Client: A phenylalanine sits on a strand of glutaredoxin, and this nanobody is modelled right against it. What makes a better binder there?

The target sequence is MTQNDVMIYSLSTCSHCKSTKRLLNECSVAYDFVDVDLTTGDERKAILDDIKKINPNCTFPTIKINDRVIVGYKEQEIREALGIS

The starting nanobody is DVQLVESGGGSVQAGGSLRLSCAASGRTFSIDGAAWFRQAPGKEREFVVAIDLSDGSTSYADSVKGRFTISVDNAKDTVYLQMNSLKPEDTAVYYCAAEDKIGGRRRSYGYWGLGTQVTVSS

This is the structural model for those sequences.
């Protein structure tokens, strides 16, 4: 359980998405991500469908840490979900 | 594929300087971020500095601010780390890492070099 399963659904130009990535980088936390605005076609549709399952409003960033979903850049919530202070 | 090779490590007295290089090869046109991490024996790998290649913005660990500077030579596909005012606690293996934007889902810093040793003596 020392590894977190982190996924960030983001837009490449979104400042809150960049802030989320920056926070994780500075804490040496590895994550998966997708910049949805850089995807197209069936791949984009599949990703948007995945987002809507955990965030019906489909807003960015949508952050999944293990089983927890955080919508928007909420530094303290992100730190709590990662088990860091 | 992207390959990263670090160089410029070595031994230096406290207060000295070193410049690390990270040469990238392969699909370098897909790289949109680069970073340096370091790992001392018995410790977890820690963040040193990152640069966003799309806008040039940088982020430094508090422990190196004012002493270390990241820079990029796009013509040579090379990232540099200038390390000044070195301290014994900077002793570590330094790793170059890169993030690409090819493919939908990506791993943060999916490409890593093998590392270069930096040793700072008092």
């Amino acid at each position: 359980m020392t590894q977190n399963d982190v996924m960030i659904y983001s837009l490449s130009t979104c400042s809150h998405c960049k802030s989320t990535k920056r926070l994780l980088n500075e804490c040496s936390v590895a994550y998966d991500f997708v910049d949805v605005d850089l995807t197209t076609g069936d791949e984009r549709k599949a990703i948007l469908d995945d987002i809507k399952k955990i965030n019906p409003n489909c807003t960015f960033p949508t952050i999944k840490i293990n089983d927890r979903v955080i919508v928007g850049y909420k530094e303290q919530e992100i730190r709590e979900a990662l088990g860091i202070s | 594929d992207v390959q990263l090779v670090e160089s410029g490590g070595g031994s230096v007295q406290a207060g000295g300087s070193l410049r690390l290089s990270c040469a990238a090869s392969g699909r370098t046109f897909s790289i949109d971020g680069a970073a340096w991490f370091r790992q001392a024996p018995g410790k977890e790998r820690e963040f040193v500095v990152a640069i966003d290649l799309s806008d040039g913005s940088t982020s430094y660990a508090d422990s190196v601010k004012g002493r270390f500077t990241i820079s990029v030579d796009n013509a040579k596909d090379t990232v540099y780390l200038q390390m000044n005012s070195l301290k014994p606690e900077d002793t570590a293996v330094y790793y170059c890492a890169a993030e690409d934007k090819i493919g939908g889902r990506r791993r943060s810093y999916g490409y890593w070099g093998l590392g270069t040793q930096v040793t700072v003596s008092s």

Consultant: That is Phe33, and the site spans its strand and nearby helices and loops. All structures and binding effects here are computational judgments from a model of the interface, not measurements. Numbering is sequential along each chain, not by an antibody scheme. Mutated residues are the binder's, and the partners they touch are the target's. Each trial is compared with the template, the best design so far.

Client: What about glutamine in place of Glu99 and tyrosine in place of Arg106, both in CDR3?

Consultant: Both original residues rest on Phe33, and Arg106 also pairs backbones with it and forms a salt bridge to Asp35. The variant ranks worse and has no reliable pose, so neither mutation can be singled out.

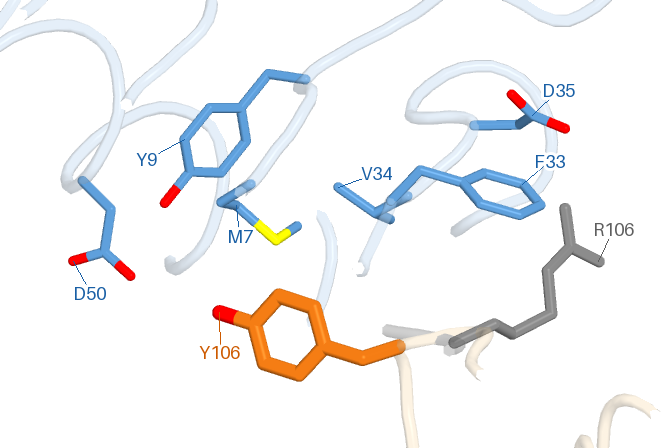
Tyrosine in place of Arg106 near the target's Phe33 and Asp35, with the old side chain gray, the new one orange and target residues blue. Only one of the repeated predictions is pictured each time, with dashes for its possible hydrogen bonds; the description keeps to bonds found in a majority of the models.

Client: And asparagine in place of Arg107?

Consultant: This CDR3 arginine lies against Ala30 and forms a salt bridge with the target's Asp32. Predicted binding is weaker, and the placement becomes uncertain. A short, neutral amide probably cannot replace that charge pairing.

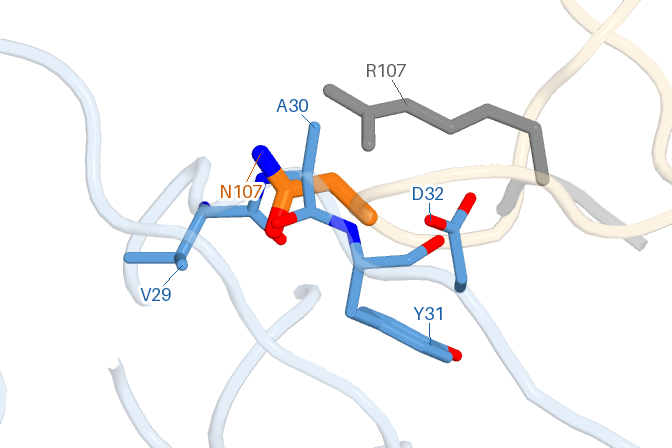
Asparagine in place of Arg107, overlaid on the template's pose near the target's Ala30 and Asp32.

Client: Suppose tyrosine in place of Arg106 comes with threonine in place of Ser57?

Consultant: Ser57, in CDR2, has no consistent partner, while Arg106 holds Phe33 and Asp35. This pair ranks worse, with no dependable pose to explain why.

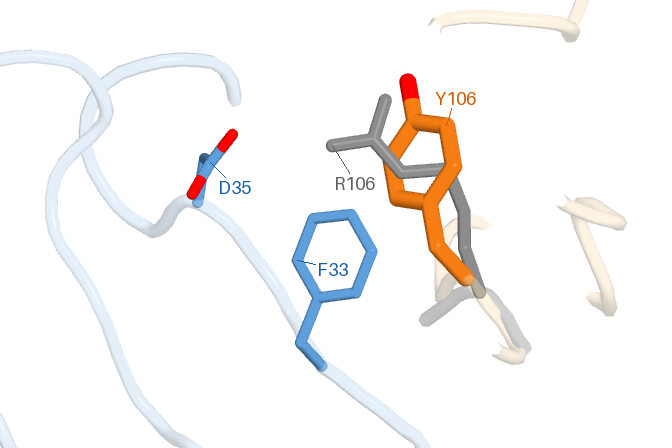
Tyrosine in place of Arg106, beside the target's Phe33 and Asp35.

Client: What does lysine in place of Gly104 do?

Consultant: The backbone of this CDR3 glycine hydrogen-bonds to Glu43 on a target helix. Lysine weakens predicted binding and leaves the pose unsettled. Offering Glu43 an opposite charge is apparently not enough.

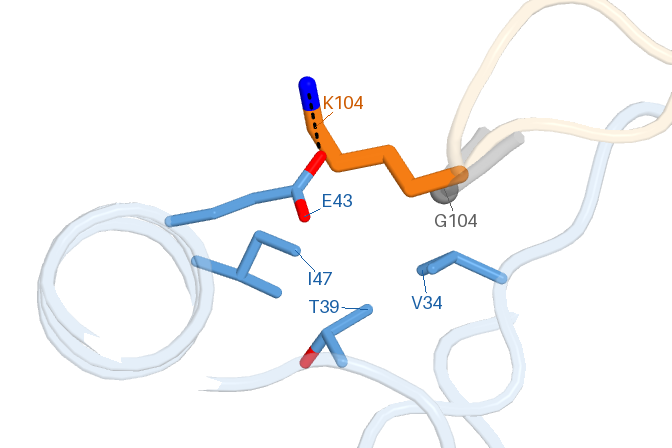
Lysine in place of Gly104, near the target's Val34, Thr39, Glu43 and Ile47.

Client: How about serine in place of the binder's Asp32, with glycine in place of Tyr109?

Consultant: That aspartate, in CDR1, makes no lasting contact, and Tyr109 in CDR3 only grazes Asn25. The design ranks worse and cannot be placed confidently. Losing the ring may matter, but the mutations are not separated.

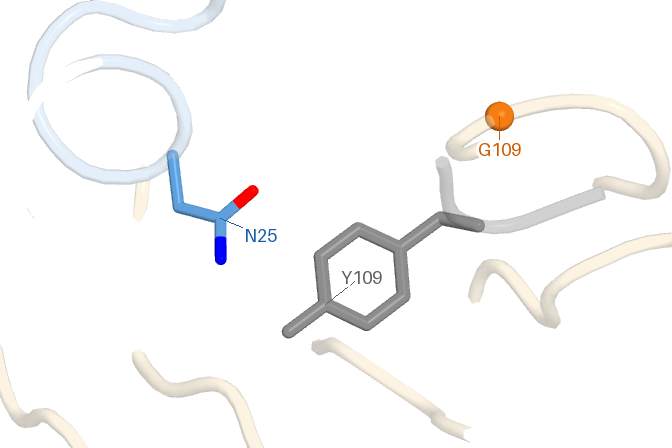
Glycine in place of Tyr109, near the target's Asn25.

Client: And phenylalanine in place of Tyr109?

Consultant: This removes just the hydroxyl from the ring that brushes Asn25. Predicted binding is stronger, and this becomes the template. Phe109 now packs against Asn25, though the binder's Ser59 loses its hydrogen bond to Glu26. The ring probably sits closer without a polar tip to accommodate.

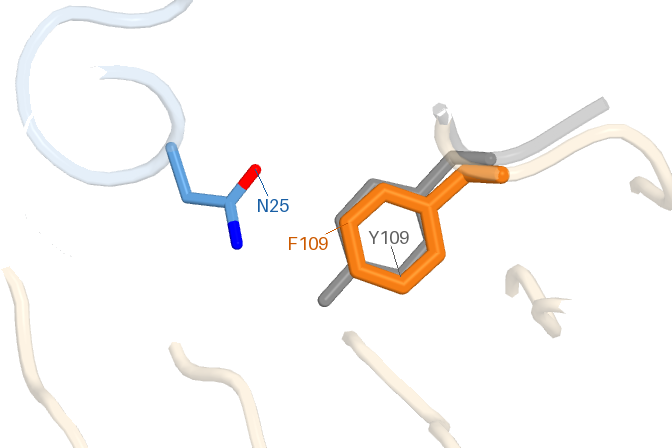
Phenylalanine in place of Tyr109, near the target's Asn25.

Client: What about glutamate in place of Gly104 and lysine in place of Arg105?

Consultant: In this template Gly104 skims Phe33, Val34, Thr39 and Glu43, and Arg105 leans on Met7. The ranking is essentially unchanged, so the template stays. Glu104 packs against Thr39, Glu43 and Ile47, while Lys105 keeps Met7 and adds a salt bridge to the target's Asp32. Repulsion between Glu104 and Glu43 may offset those gains.

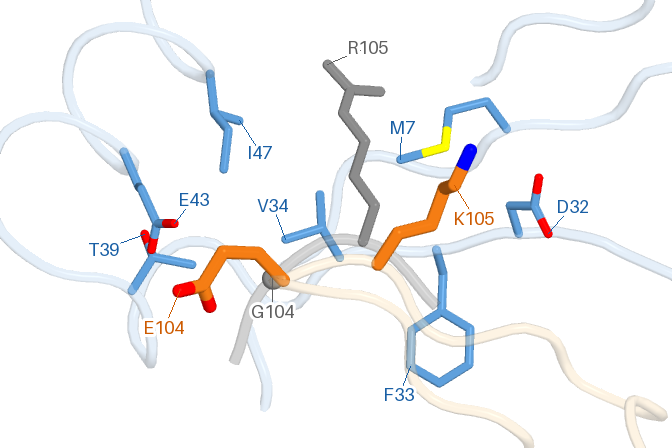
Glutamate in place of Gly104 and lysine in place of Arg105, near the target's Met7, Asp32, Glu43 and Ile47.

Client: What happens with phenylalanine in place of Ser108?

Consultant: This CDR3 serine lies against Tyr31 and hydrogen-bonds to its backbone through both main chain and side chain. The variant ranks far worse, with no trustworthy pose. There is probably no room for a ring where the backbones meet.

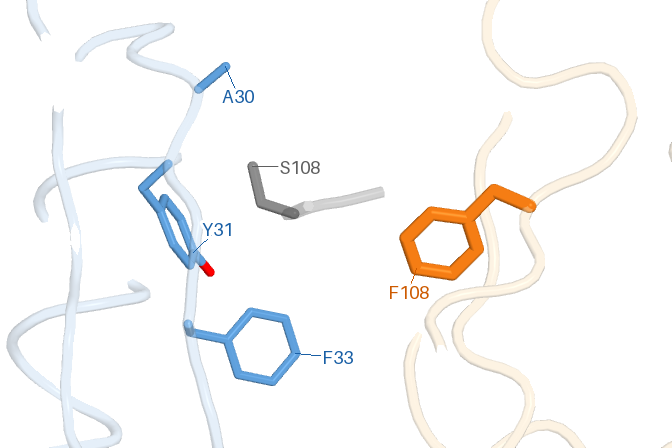
Phenylalanine in place of Ser108, overlaid on the template's pose near the target's Ala30, Tyr31 and Phe33.

Client: In CDR2, what about tyrosine in place of Asp52 and glutamate in place of Asp55?

Consultant: Asp52 has no regular partner, and Asp55 forms a salt bridge with Lys18. Predicted binding weakens. Tyr52 packs on Arg22 and hydrogen-bonds to Asn25, but Glu55 merely rests against Lys18. The lost bridge may outweigh the new contacts, though either mutation could be responsible.

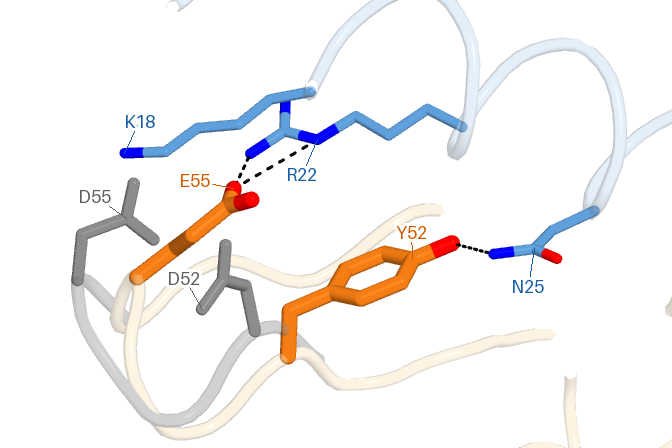
Tyrosine in place of Asp52 and glutamate in place of Asp55, near the target's Lys18, Arg22 and Asn25.

Client: And proline in place of Gly104, with alanine in place of Ser108?

Consultant: Gly104 has only its glancing contacts, and Ser108 is bonded to Tyr31. Together the mutations rank better, and both enter the template. Pro104 packs against Glu43 and Ile47, and Ala108 keeps the backbone pairing and packing with Tyr31. The binder's Ser59 regains Glu26, and its Arg107 settles against the target's Asp32. Proline may stiffen the loop while adding nonpolar contact, but the credit cannot be divided.

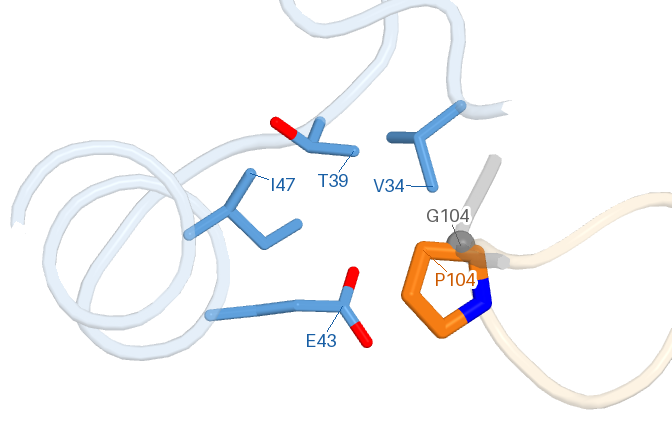
Proline in place of Gly104, near the target's Val34, Thr39, Glu43 and Ile47.

Client: How does asparagine in place of Asp55 fare with isoleucine in place of Phe109?

Consultant: Asp55 pairs with Lys18, and Phe109 rests on Asn25. Predicted binding is far weaker, and no convincing pose emerges. Losing the charge, the flat ring or both could account for it.

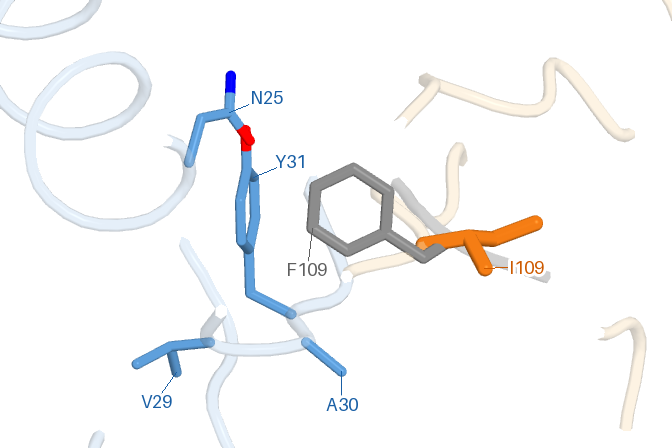
Isoleucine in place of Phe109, near the target's Asn25, Val29, Ala30 and Tyr31.

Client: Suppose we have glycine in place of Pro104 and proline in place of Ala108?

Consultant: Pro104 touches Glu43 and Ile47, and Ala108 pairs with Tyr31. This ranks far worse, without a reliable pose. Proline lacks the amide hydrogen used in strand pairing, and glycine gives up packing, so both are plausible causes.

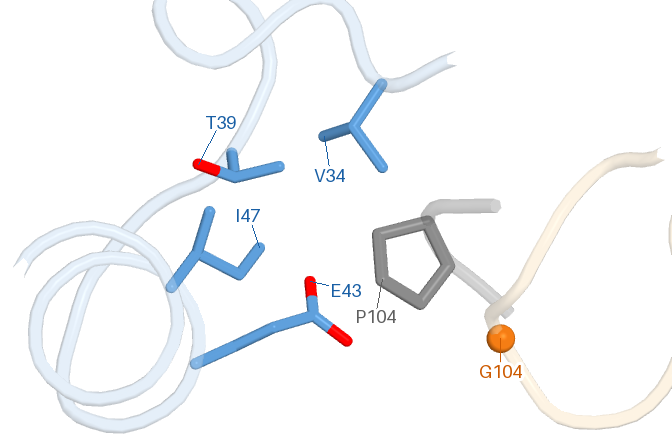
Glycine in place of Pro104, overlaid on the template's pose near the target's Glu43 and Ile47.

Client: What about aspartate in place of Phe29 and valine in place of Ile102?

Consultant: Neither Phe29 in CDR1 nor Ile102 in CDR3 steadily touches the target. Predicted binding falls sharply. The replacements make no steady contact either, yet the binder's Pro104 loses Ile47 and its Arg105 loses a salt bridge it has in this template to the target's Asp32. The original hydrophobic residues may support the loops from within.

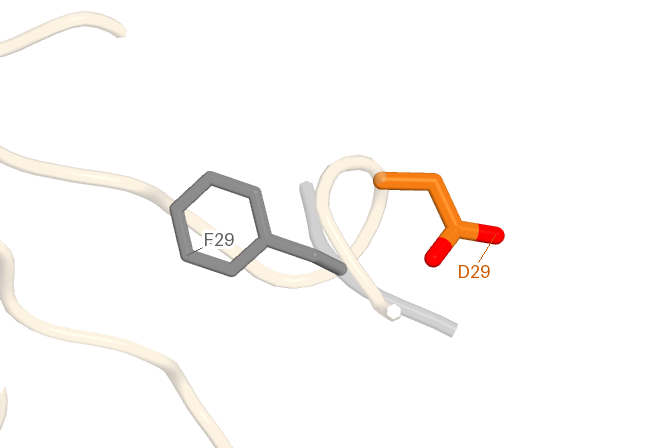
Aspartate in place of Phe29, with the old binder overlaid on the new pose and no target residue close enough to draw.

Client: And valine in place of Pro104, with glycine in place of Phe109?

Consultant: The proline packs on Glu43 and Ile47, the phenylalanine on Asn25. The result ranks far worse. Val104 touches Val34, Thr39 and Glu43 but misses Ile47, and Gly109 only brushes Ala30. The binder's Phe47 also loses its backbone hydrogen bond to Ser28. Both ends of this stretch of CDR3 seem to loosen.

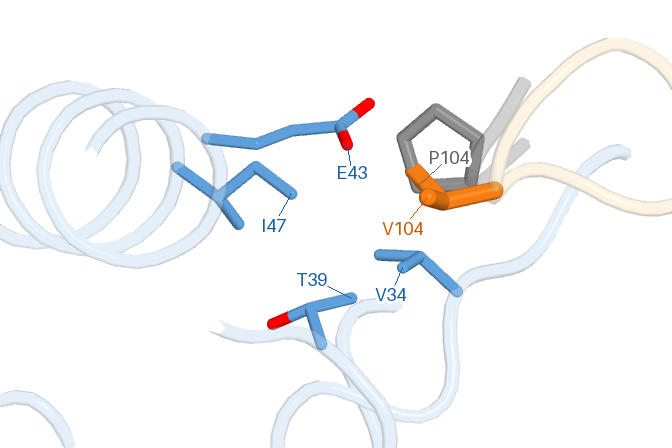
Valine in place of Pro104, near the target's Val34, Thr39, Glu43 and Ile47.

Client: What does tyrosine in place of Arg106 do alone?

Consultant: The arginine still engages Phe33 and Asp35. Predicted binding holds about level, and the template is kept. Tyr106 gives up the Asp35 bridge but preserves the packing and backbone bond with Phe33, which suggests those matter more. The earlier setbacks with this mutation may reflect its companions or the older template.

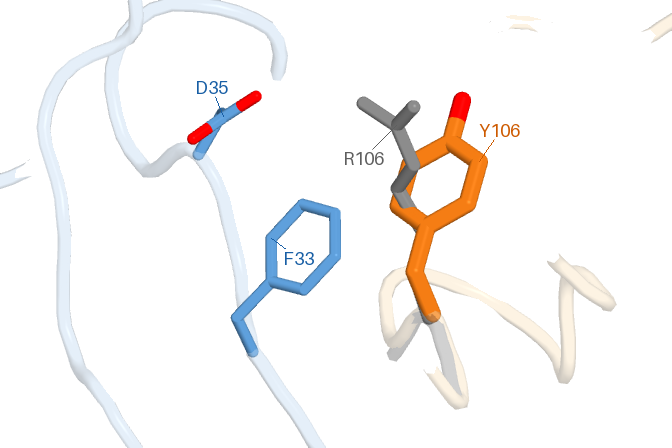
Tyrosine in place of Arg106, beside the target's Phe33 and Asp35.

Client: And lysine in place of Arg107?

Consultant: Arg107 both packs against the target's Asp32 and forms a salt bridge with it. Lysine ranks far worse. The bridge survives, but the packing goes. Taken with the asparagine result, this suggests the position needs arginine's broad, flat guanidinium group, beyond just a positive charge.

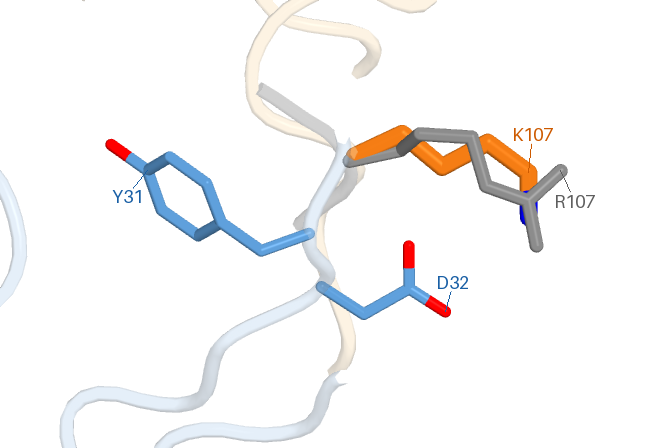
Lysine in place of Arg107, near the target's Tyr31 and Asp32.

Client: How about glutamine in place of Glu99 and tyrosine in place of Phe109?

Consultant: Glu99 lies on Phe33, and Phe109 on Asn25. Predicted binding is much weaker. Both replacements keep those contacts, but the binder's Pro104 slips off Ile47 and its Arg105 off the target's Asp32. The loop may shift as a whole, though the contacts do not reveal which mutation moves it.

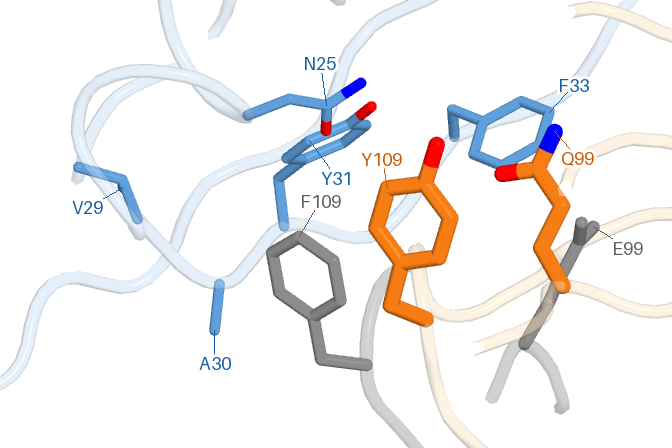
Glutamine in place of Glu99 and tyrosine in place of Phe109, near the target's Asn25, Tyr31 and Phe33.

Client: What if tyrosine in place of Phe109 comes with leucine in place of Arg106?

Consultant: Phe109 contacts Asn25, while Arg106 contacts Phe33 and Asp35. The design ranks far worse, and its pose is uncertain. The restored hydroxyl may contribute, and leucine may cover Phe33 less well than arginine or tyrosine.

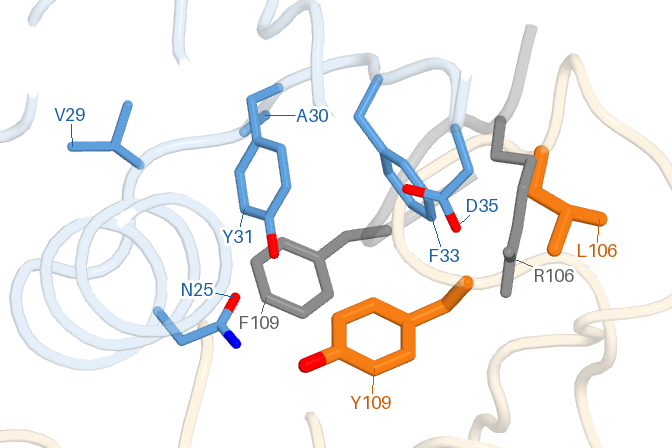
Leucine in place of Arg106 and tyrosine in place of Phe109, near the target's Asn25, Phe33 and Asp35.

Client: And serine in place of the binder's Asp32, with alanine in place of Gly110?

Consultant: Neither the CDR1 aspartate nor the CDR3 glycine has a steady partner. Predicted binding strengthens, making this the template. The new residues also stay clear of the target, but the binder's Phe109 gains Tyr31, and its Arg45 takes over from Phe47 in bonding to Ser28. The Asp55 bridge to Lys18 and the Ser59 bond to Glu26 disappear. The benefit is probably indirect, through loop shape, and cannot be assigned to either mutation.

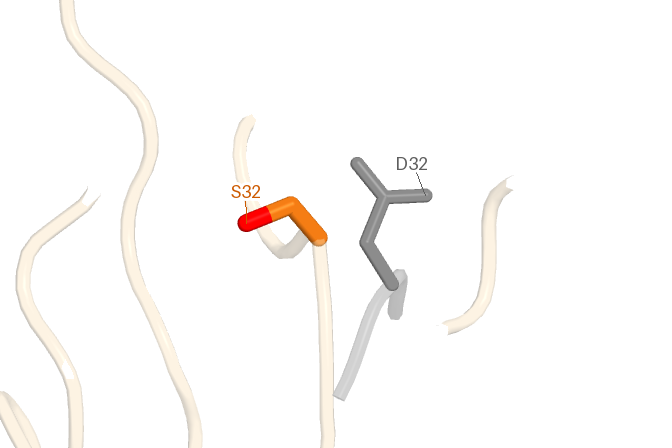
Serine in place of the binder's Asp32, with no target residue close enough to draw.

Client: Which design comes out best overall?

Consultant: That latest template, which carries Ser32, Pro104, Ala108, Phe109 and Ala110. It ranks far better than the start and has a confidently predicted interface.

Its sequence is DVQLVESGGGSVQAGGSLRLSCAASGRTFSISGAAWFRQAPGKEREFVVAIDLSDGSTSYADSVKGRFTISVDNAKDTVYLQMNSLKPEDTAVYYCAAEDKIGPRRRAFAYWGLGTQVTVSS

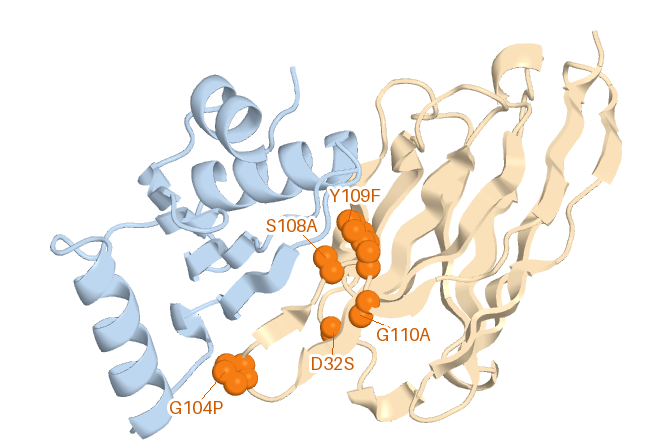
The whole final complex, with the target pale blue, the binder pale orange and side chains that differ from the start as orange spheres.

Client: So what does this target want from a binder?

Consultant: The predictions favor a CDR3 that pairs its backbone with the target's Tyr31 and Phe33. On the binder, that goes with a small residue at 108 and arginine or tyrosine at 106. They favor arginine at 107 and a positive side chain at 105 facing the target's Asp32, and phenylalanine at 109 against Asn25 and Tyr31. Proline at 104, against Glu43 and Ile47, is favored in combination with Ala108. Around these, the binder's Glu99 rests on Phe33, its Phe37, Arg45 and Phe47 meet the target's Asn25, Glu26 and Ser28, and its Ser59, Tyr60 and Asp62 hold Arg22.

The predictions disfavor bulk at 108, probably proline there too, lysine at 104, lysine or asparagine at 107, and replacing Phe109. They also caution against changing the binder's Phe29 and Ile102 together, even though neither steadily touches the target.